The target is human calsequestrin-2.

Target sequence: LNFPTYDGKDRVVSLSEKNFKQVLKKYDLLCLYYHEPVSSDKVTQKQFQLKEIVLELVAQVLEHKAIGFVMVDAKKEAKLAKKLGFDEEGSLYILKGDRTIEFDGEFAADVLVEFLLDLIEDPVEIISSKLEVQAFERIEDYIKLIGFFKSEDSEYYKAFEEAAEHFQPYIKFFATFDKGVAKKLSLKMNEVDFYEPFMDEPIAIPNKPYTEEELVEFVKEHQRPTLRRLRPEEMFETWEDDLNGIHIVAFAEKSDPDGYEFLEILKQVARDNTDNPDLSILWIDPDDFPLLVAYWEKTFKIDLFRPQIGVVNVTDADSVWMEIPDDDDLPTAEELEDWIEDVLSGKIN

Starting nanobody, numbered sequentially along the chain: QVQLQESGGGLVQAGGSLRLSCTTSGFRFSRYAFSWFRQAPGEEREFVGAISWSGGSTDYADSVKGRFTISRDNAKNTFYLQMNSLKTEDTAVYYCAASKYRYFDYTPSEYDYWGQGTQVTVSS

Backbone model:
Amino acid sequence: LNFPTYDGKDRVVSLSEKNFKQVLKKYDLLCLYYHEPVSSDKVTQKQFQLKEIVLELVAQVLEHKAIGFVMVDAKKEAKLAKKLGFDEEGSLYILKGDRTIEFDGEFAADVLVEFLLDLIEDPVEIISSKLEVQAFERIEDYIKLIGFFKSEDSEYYKAFEEAAEHFQPYIKFFATFDKGVAKKLSLKMNEVDFYEPFMDEPIAIPNKPYTEEELVEFVKEHQRPTLRRLRPEEMFETWEDDLNGIHIVAFAEKSDPDGYEFLEILKQVARDNTDNPDLSILWIDPDDFPLLVAYWEKTFKIDLFRPQIGVVNVTDADSVWMEIPDDDDLPTAEELEDWIEDVLSGKIN
Amino acid sequence: QVQLQESGGGLVQAGGSLRLSCTTSGFRFSRYAFSWFRQAPGEEREFVGAISWSGGSTDYADSVKGRFTISRDNAKNTFYLQMNSLKTEDTAVYYCAASKYRYFDYTPSEYDYWGQGTQVTVSS
Repeated sequence: LNFPTYDGKDRVVSLSEKNFKQVLKKYDLLCLYYHEPVSSDKVTQKQFQLKEIVLELVAQVLEHKAIGFVMVDAKKEAKLAKKLGFDEEGSLYILKGDRTIEFDGEFAADVLVEFLLDLIEDPVEIISSKLEVQAFERIEDYIKLIGFFKSEDSEYYKAFEEAAEHFQPYIKFFATFDKGVAKKLSLKMNEVDFYEPFMDEPIAIPNKPYTEEELVEFVKEHQRPTLRRLRPEEMFETWEDDLNGIHIVAFAEKSDPDGYEFLEILKQVARDNTDNPDLSILWIDPDDFPLLVAYWEKTFKIDLFRPQIGVVNVTDADSVWMEIPDDDDLPTAEELEDWIEDVLSGKIN
Repeated sequence: QVQLQESGGGLVQAGGSLRLSCTTSGFRFSRYAFSWFRQAPGEEREFVGAISWSGGSTDYADSVKGRFTISRDNAKNTFYLQMNSLKTEDTAVYYCAASKYRYFDYTPSEYDYWGQGTQVTVSS
């Protein structure tokens, strides 16, 4: 853990009817834990204390940022929760400007720090040089959009920026005002390209120029890529987005040579099958989830630091895994496609 | 420029129903909580009901609970007040309101944006 030791200073404010307006006014970004009532039950008290310590540590790490950290007791402050529109006890809400985000990821200090740091950045990254074009092109594991606009004062850029706020920090939005950059990326004035993860070719969003609503609708309609990385900051929302009660799950450690090679094979399978609406492979890099490795290894009875692909039933967590012997070559794209077809047809359960 | 416009008011017999609409423009509808207020002649504006930004939380004045329902339609940038089992004491000008904050409140001074009002008259 690269985090400092918690220094014991109380930085997380208990929100009430008396102070909430002042606190909301003070911060453009507010991290709010809407917690279940704290009972005399030892299990519930311990779980609350662990989450409170996580929040205090995050607040310590980010103390020189303009980020507020608060909590709301669901029972003691039920009237306030009603006013704020919070209806799921135990949830973490992020208030950024006029946007309310329900955090649907791992409640861990490193995950929250990175999530909040991404949210304090501008929602759109401006690209103005050849080097920045190259950096943009190297991003392959996110949904990303890029547009060419006259200037930051353009009504079309403003619509694009407002759409970006809707998806921040999950989807990467880029813009250029430079004709040279636009030519390198084959972008026309007010045109926006949409990139699915791991695909070679973008989709030019039709019917330019766009309203915010048109951009948001397009992105929502294209949010389930054929190959997607499970990310700690949205893991529960992603897991809830199953296809027919299952997830096809692939473990590939990107930093390991065999994991890297397996991921490249998975990318090829995804490219060759991107027109199959019934296929979305969930790639998990075990390095992203150090606290869950032991639990998943026990549950699935596999070694997560070796290439693995399987099918997991979302109801009971039953799973079936393709055999990839330690001393054999990795499966070919064709072998993976055959196995996937057997899963999708129901031959493998 | 933020605008709110009420519609759907009119004359109705006691026991009847009306549906008020508030159409909005100039702001991002899905991010706001909205409220209905009403004002009878010679009285102050009183809270009728509110709906959260998500639509998952509503609250109502005691005098209208069980008879009035607030809903929202983000696709049309509109929220509604369905008024059933109307009583003569429901006669008032009805106003829709929004604040520049993402929460609702019960007092008119907490609201920044108001419609022009629509008259509801309930006859016996």

All structures and binding effects here are computed estimates that only experiments could confirm.

## Variant 1: F27R, R28T, F29L

In the binder's CDR1, R28 forms salt bridges with target D98 and E165, while F27 and F29 make no steady contact. Do these changes help or harm binding?

Neither, in the prediction, so the starting sequence remains the working design. T28 loses both bridges, but R27 pairs with target E213, and binder W53, S54 and R102 add contacts. Gains and losses may cancel.

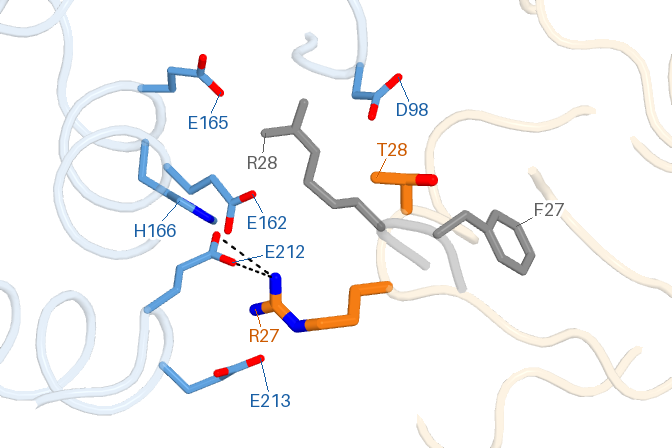
R28T and F27R with target D98, E165 and E213, showing old side chains in gray, new ones in orange and target residues in blue. Dashes in these pictures mark polar contacts in a single prediction; the text goes by what most predictions agree on, which may be fewer bonds.

## Variant 2: D59E, R102E, E110R

Binder D59 and E110 pair with target K82 and K21. R102, in CDR3, lies against target L95 and D98 and hydrogen-bonds to target T100 and the G97 backbone. Is the variant better, worse or equivalent?

It is predicted to be far worse and is dropped. The binder cannot be placed reliably. Reversing charges beside target D98 and K21 plausibly causes repulsion, though no single change can be blamed.

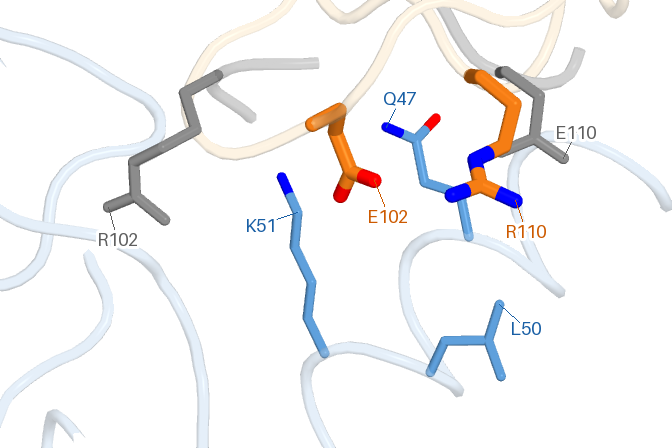
R102E and E110R, with the old binder overlaid on the new pose near target Q47, L50 and K51.

## Variant 3: R28K, F29L, S30D

Of these CDR1 residues, only R28 steadily touches the target, at D98 and E165. Is the effect on affinity positive, negative or null?

Positive, as computed, and this becomes the working design. K28 pairs with target E212, while L29 and D30 make no lasting contact. Binder S54 gains a hydrogen bond to the target's G85 backbone, and R102 loses one to target T100. The loop may sit more favorably, but the changes share the credit.

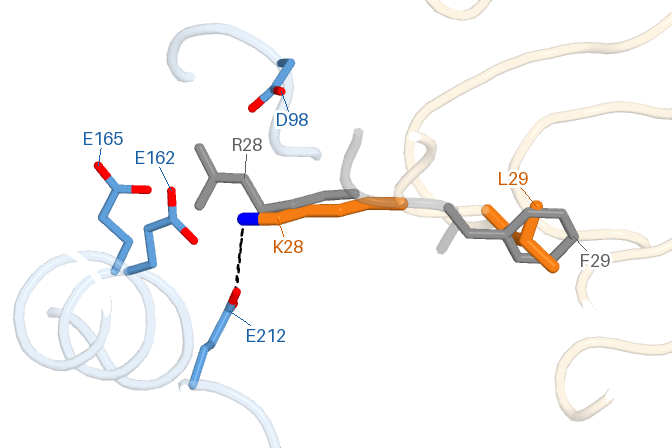
R28K and F29L with target D98, E165 and E212.

## Variant 4: S52H, S57E, F104Q

In CDR2, S52 grazes target K82 and G85, and S57 hydrogen-bonds to the K82 backbone. F104, in CDR3, rests on target K82 and K83, bonding backbone to backbone with K83. Would these changes strengthen the grip?

No, the predicted grip is far weaker, with no dependable binding position, and the changes are discarded. Glutamine may lose the ring's packing against the lysine stems, and larger CDR2 side chains may crowd the target's backbone.

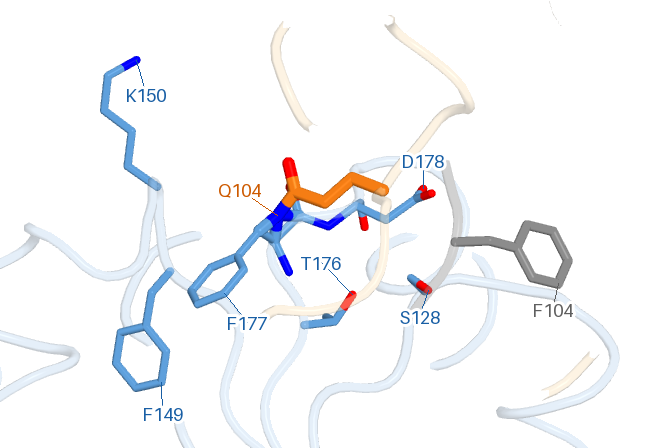
F104Q, with the old binder overlaid on the new pose near target F149, K150 and F177.

## Variant 5: K28R, A98K, K100T

Binder K28 pairs with target E212, while A98 and K100 in CDR3 have no steady partner. Does this set help or harm?

It helps predicted binding and becomes the working design. R28 keeps the bridge, and binder K98 and T100 stay out of steady contact. Binder Y32 now meets target D98, and R102 hydrogen-bonds to target T100 and the R99 backbone, although D59 loses its bridge to target K82. The benefit may come indirectly, through loop shape.

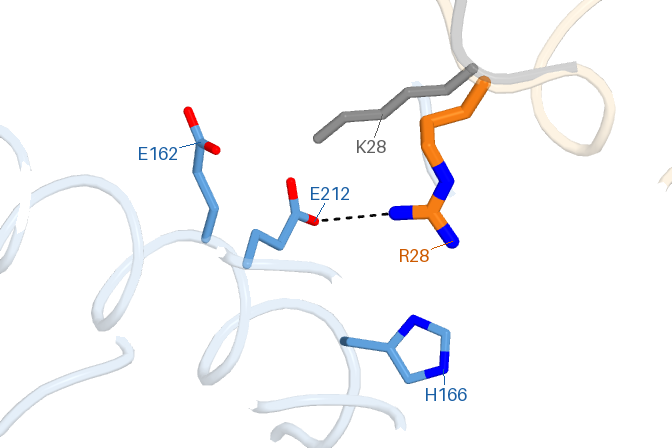
K28R with target E162, H166 and E212.

## Variant 6: S57T

Binder S57 hydrogen-bonds to the backbone of target K82. Does threonine make a better, worse or equivalent binder?

An equivalent one, as modelled, so serine stays. T57 keeps the bond and adds packing against target K82 and G85, while binder Y32 loses its packing on target D98. The hydroxyl common to both residues probably does the useful work.

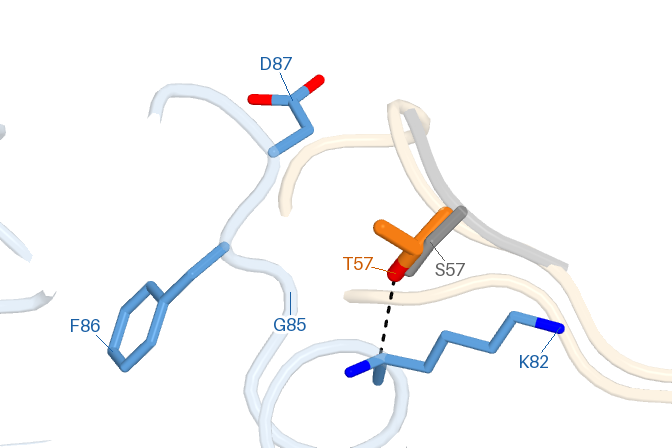
S57T with target K82 and G85.

## Variant 7: R28K, S57T

Binder R28 bridges to target E212, and S57 holds the target's K82 backbone. Is the combined effect positive, negative or null?

The computed effect is about null, and neither change is kept. Both interactions survive, with T57 also leaning on K82. Preserving the charge and the hydroxyl seems to preserve the fit.

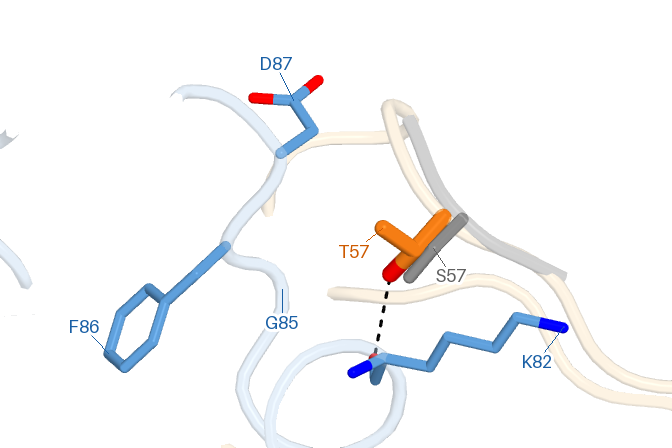
S57T beside target K82, G85, F86 and D87.

## Variant 8: R28K, S99N, T100R

Binder R28 pairs with target E212, whereas S99 and T100 in CDR3 lack steady contacts. Would this trio tighten the hold?

No, the predicted hold weakens slightly, so the working design stands. K28 retains the bridge, and binder N99 and R100 find no partner. Binder D59 regains its bridge to target K82, while D105 stops packing against target K83. These contacts do not clearly explain the decline.

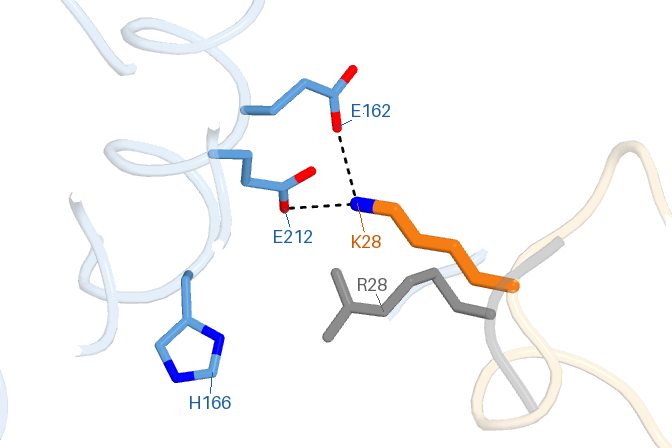
R28K with target E162, H166 and E212.

## Variant 9: W53L

W53, in CDR2, hydrogen-bonds to the backbone of target L84 and lies against target G85 and T100. Does leucine help or harm?

It harms predicted binding, so tryptophan stays. L53 only brushes those residues. Binder Y32, R102 and D105 also lose contacts, though R102 newly reaches target L24. Leucine lacks both the broad ring and its NH donor, which likely accounts for the loss.

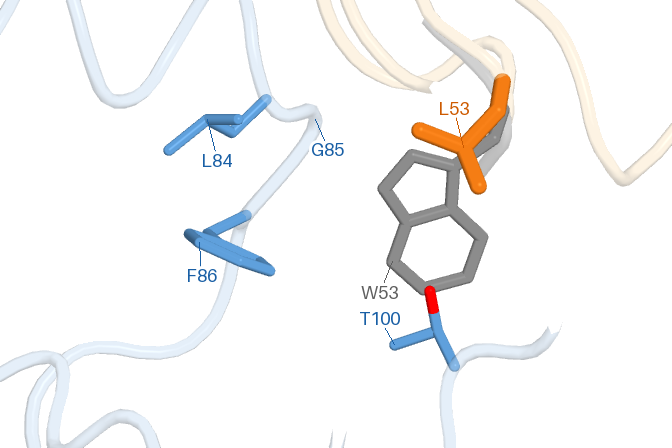
W53L with target L84, G85 and T100.

## Variant 10: G56S, S57T

In CDR2, G56 skims target D87, and S57 bonds to the target's K82 backbone. Is the result better, worse or equivalent?

Equivalent, by prediction, and the pair is set aside. S56 hydrogen-bonds to D87, and T57 keeps its bond while packing against K82. Binder Y32 loses its packing on target D98. The new hydrogen bond may merely replace one with water.

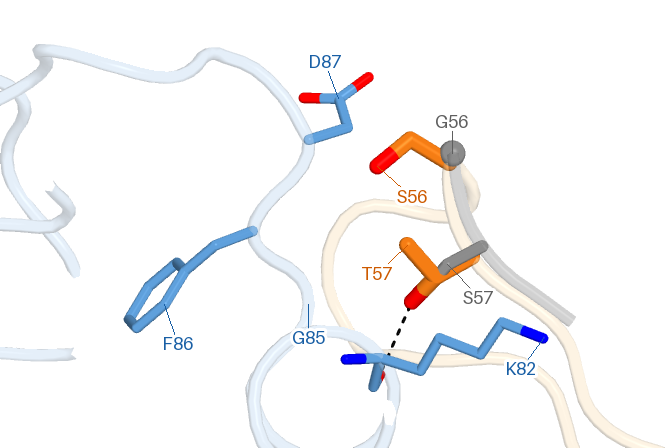
S57T and G56S with target K82, G85 and D87.

## Variant 11: R28K, S57T, T100R

Binder R28 engages target E212, S57 bonds to the target's K82 backbone, and binder T100 has no steady contact. Is the effect on affinity positive, negative or null?

Slightly positive in the computation, making this the working design. K28 and T57 keep those interactions, and T57 packs against target K82 and G85, while binder W53, Y101 and D105 shed some packing. Only T100R separates this from variant 7, yet R100 makes no steady contact and also appears in variant 8. Any benefit from it seems indirect and dependent on the accompanying changes.

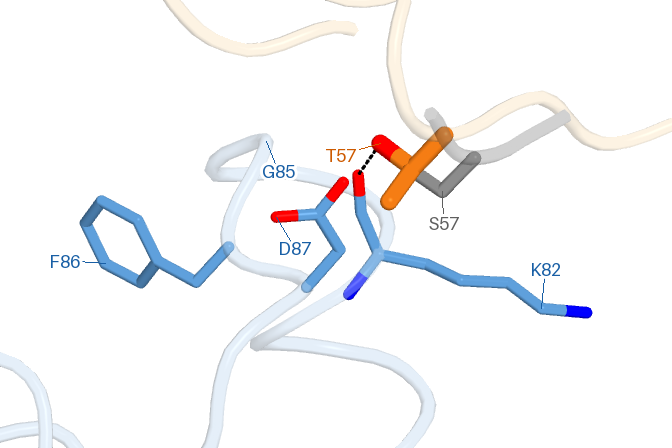
S57T with target K82, G85 and F86.

## Variant 12: F34I, S35G, G56S

F34 and S35 in CDR1 have no lasting target contact, and G56 only grazes target D87. Would these changes strengthen the grip?

No, modelled binding stays roughly level, and none is kept. S56 hydrogen-bonds to D87, while I34 and G35 remain unengaged. Binder W53 and Y101 regain packing as Y106 loses its contact with target K79, perhaps an even trade.

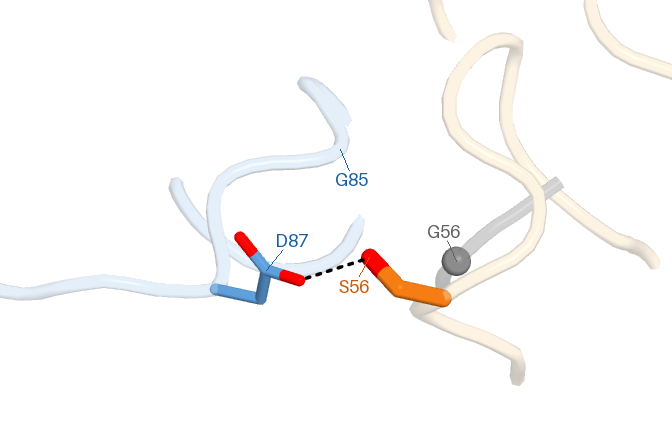
G56S with target G85 and D87.

## Variant 13: G56S, T107Q

Binder G56 lightly touches target D87, and T107 in CDR3 has no steady partner. Does the pair help or harm?

Neither, really, as predicted, so the working design is unchanged. S56 again packs against and bonds to D87, while Q107 finds nothing to hold. This extra bond appears to be worth little.

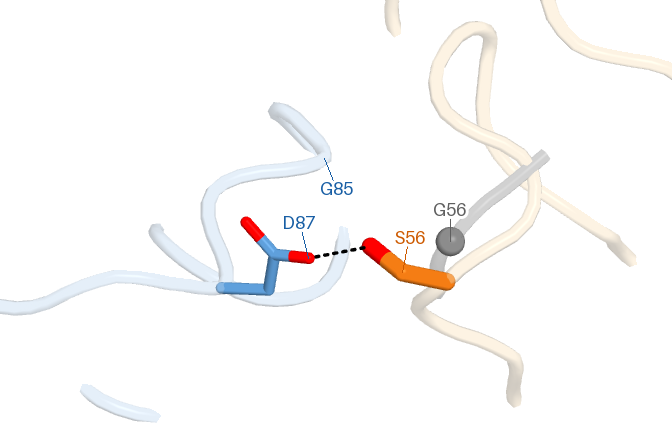
G56S beside target G85 and D87.

## Variant 14: G56D

Binder G56 is just within reach of target D87. Does aspartate give a better, worse or equivalent binder?

The prediction is equivalent, and glycine stays. D56 rests against D87 despite their like charges. Water may screen the repulsion, which would also fit serine's lack of benefit here.

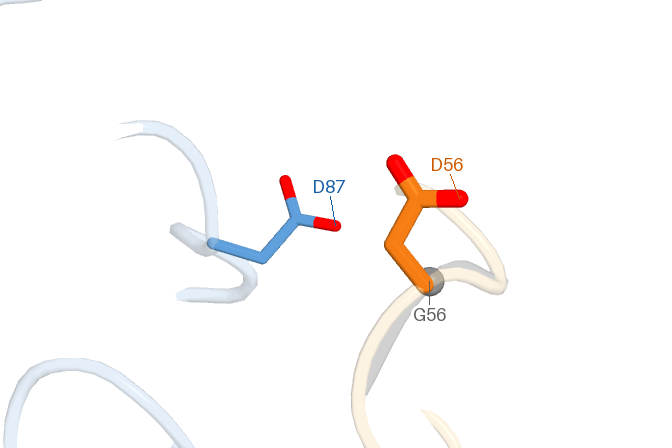
G56D with target D87.

## What the target asks of a binder

The best design is variant 11, predicted to bind far better than the start, with a confidently modelled interface. It carries R28K, F29L, S30D, S57T, A98K and K100R.

Final sequence: QVQLQESGGGLVQAGGSLRLSCTTSGFKLDRYAFSWFRQAPGEEREFVGAISWSGGTTDYADSVKGRFTISRDNAKNTFYLQMNSLKTEDTAVYYCAKSRYRYFDYTPSEYDYWGQGTQVTVSS

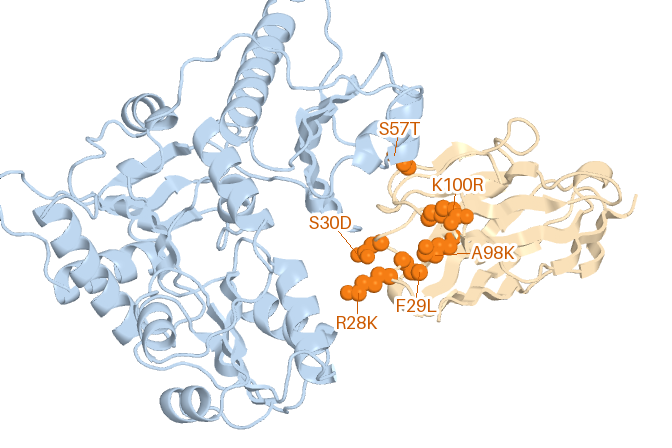
The final complex, with the target pale blue, the binder pale orange and side chains that differ from the start as orange spheres.

The predictions favor a CDR3 that combines rings with complementary charges. Aromatic Y103, F104 and Y106 cover the target's helices around F20 to L24 and K79 to L84. Acidic D105 and E110 meet target K21, with D105 also pairing with K83, while binder R102 donates hydrogen bonds to target T100 and the nearby backbone.

In CDR2, they favor tryptophan at 53 and small hydroxyl residues at 54 and 57, all bonding to the target's backbone between K82 and G85. In CDR1, either lysine or arginine at 28 suits target E212, and R31 and Y32 engage target D98. Binder position 56 tolerates serine or aspartate without predicted gain.

The predictions argue against shrinking W53 to leucine. They also warn against reversing the charges at binder 102 and 110, or making 104 polar while enlarging 52 and 57, although that evidence comes from grouped changes.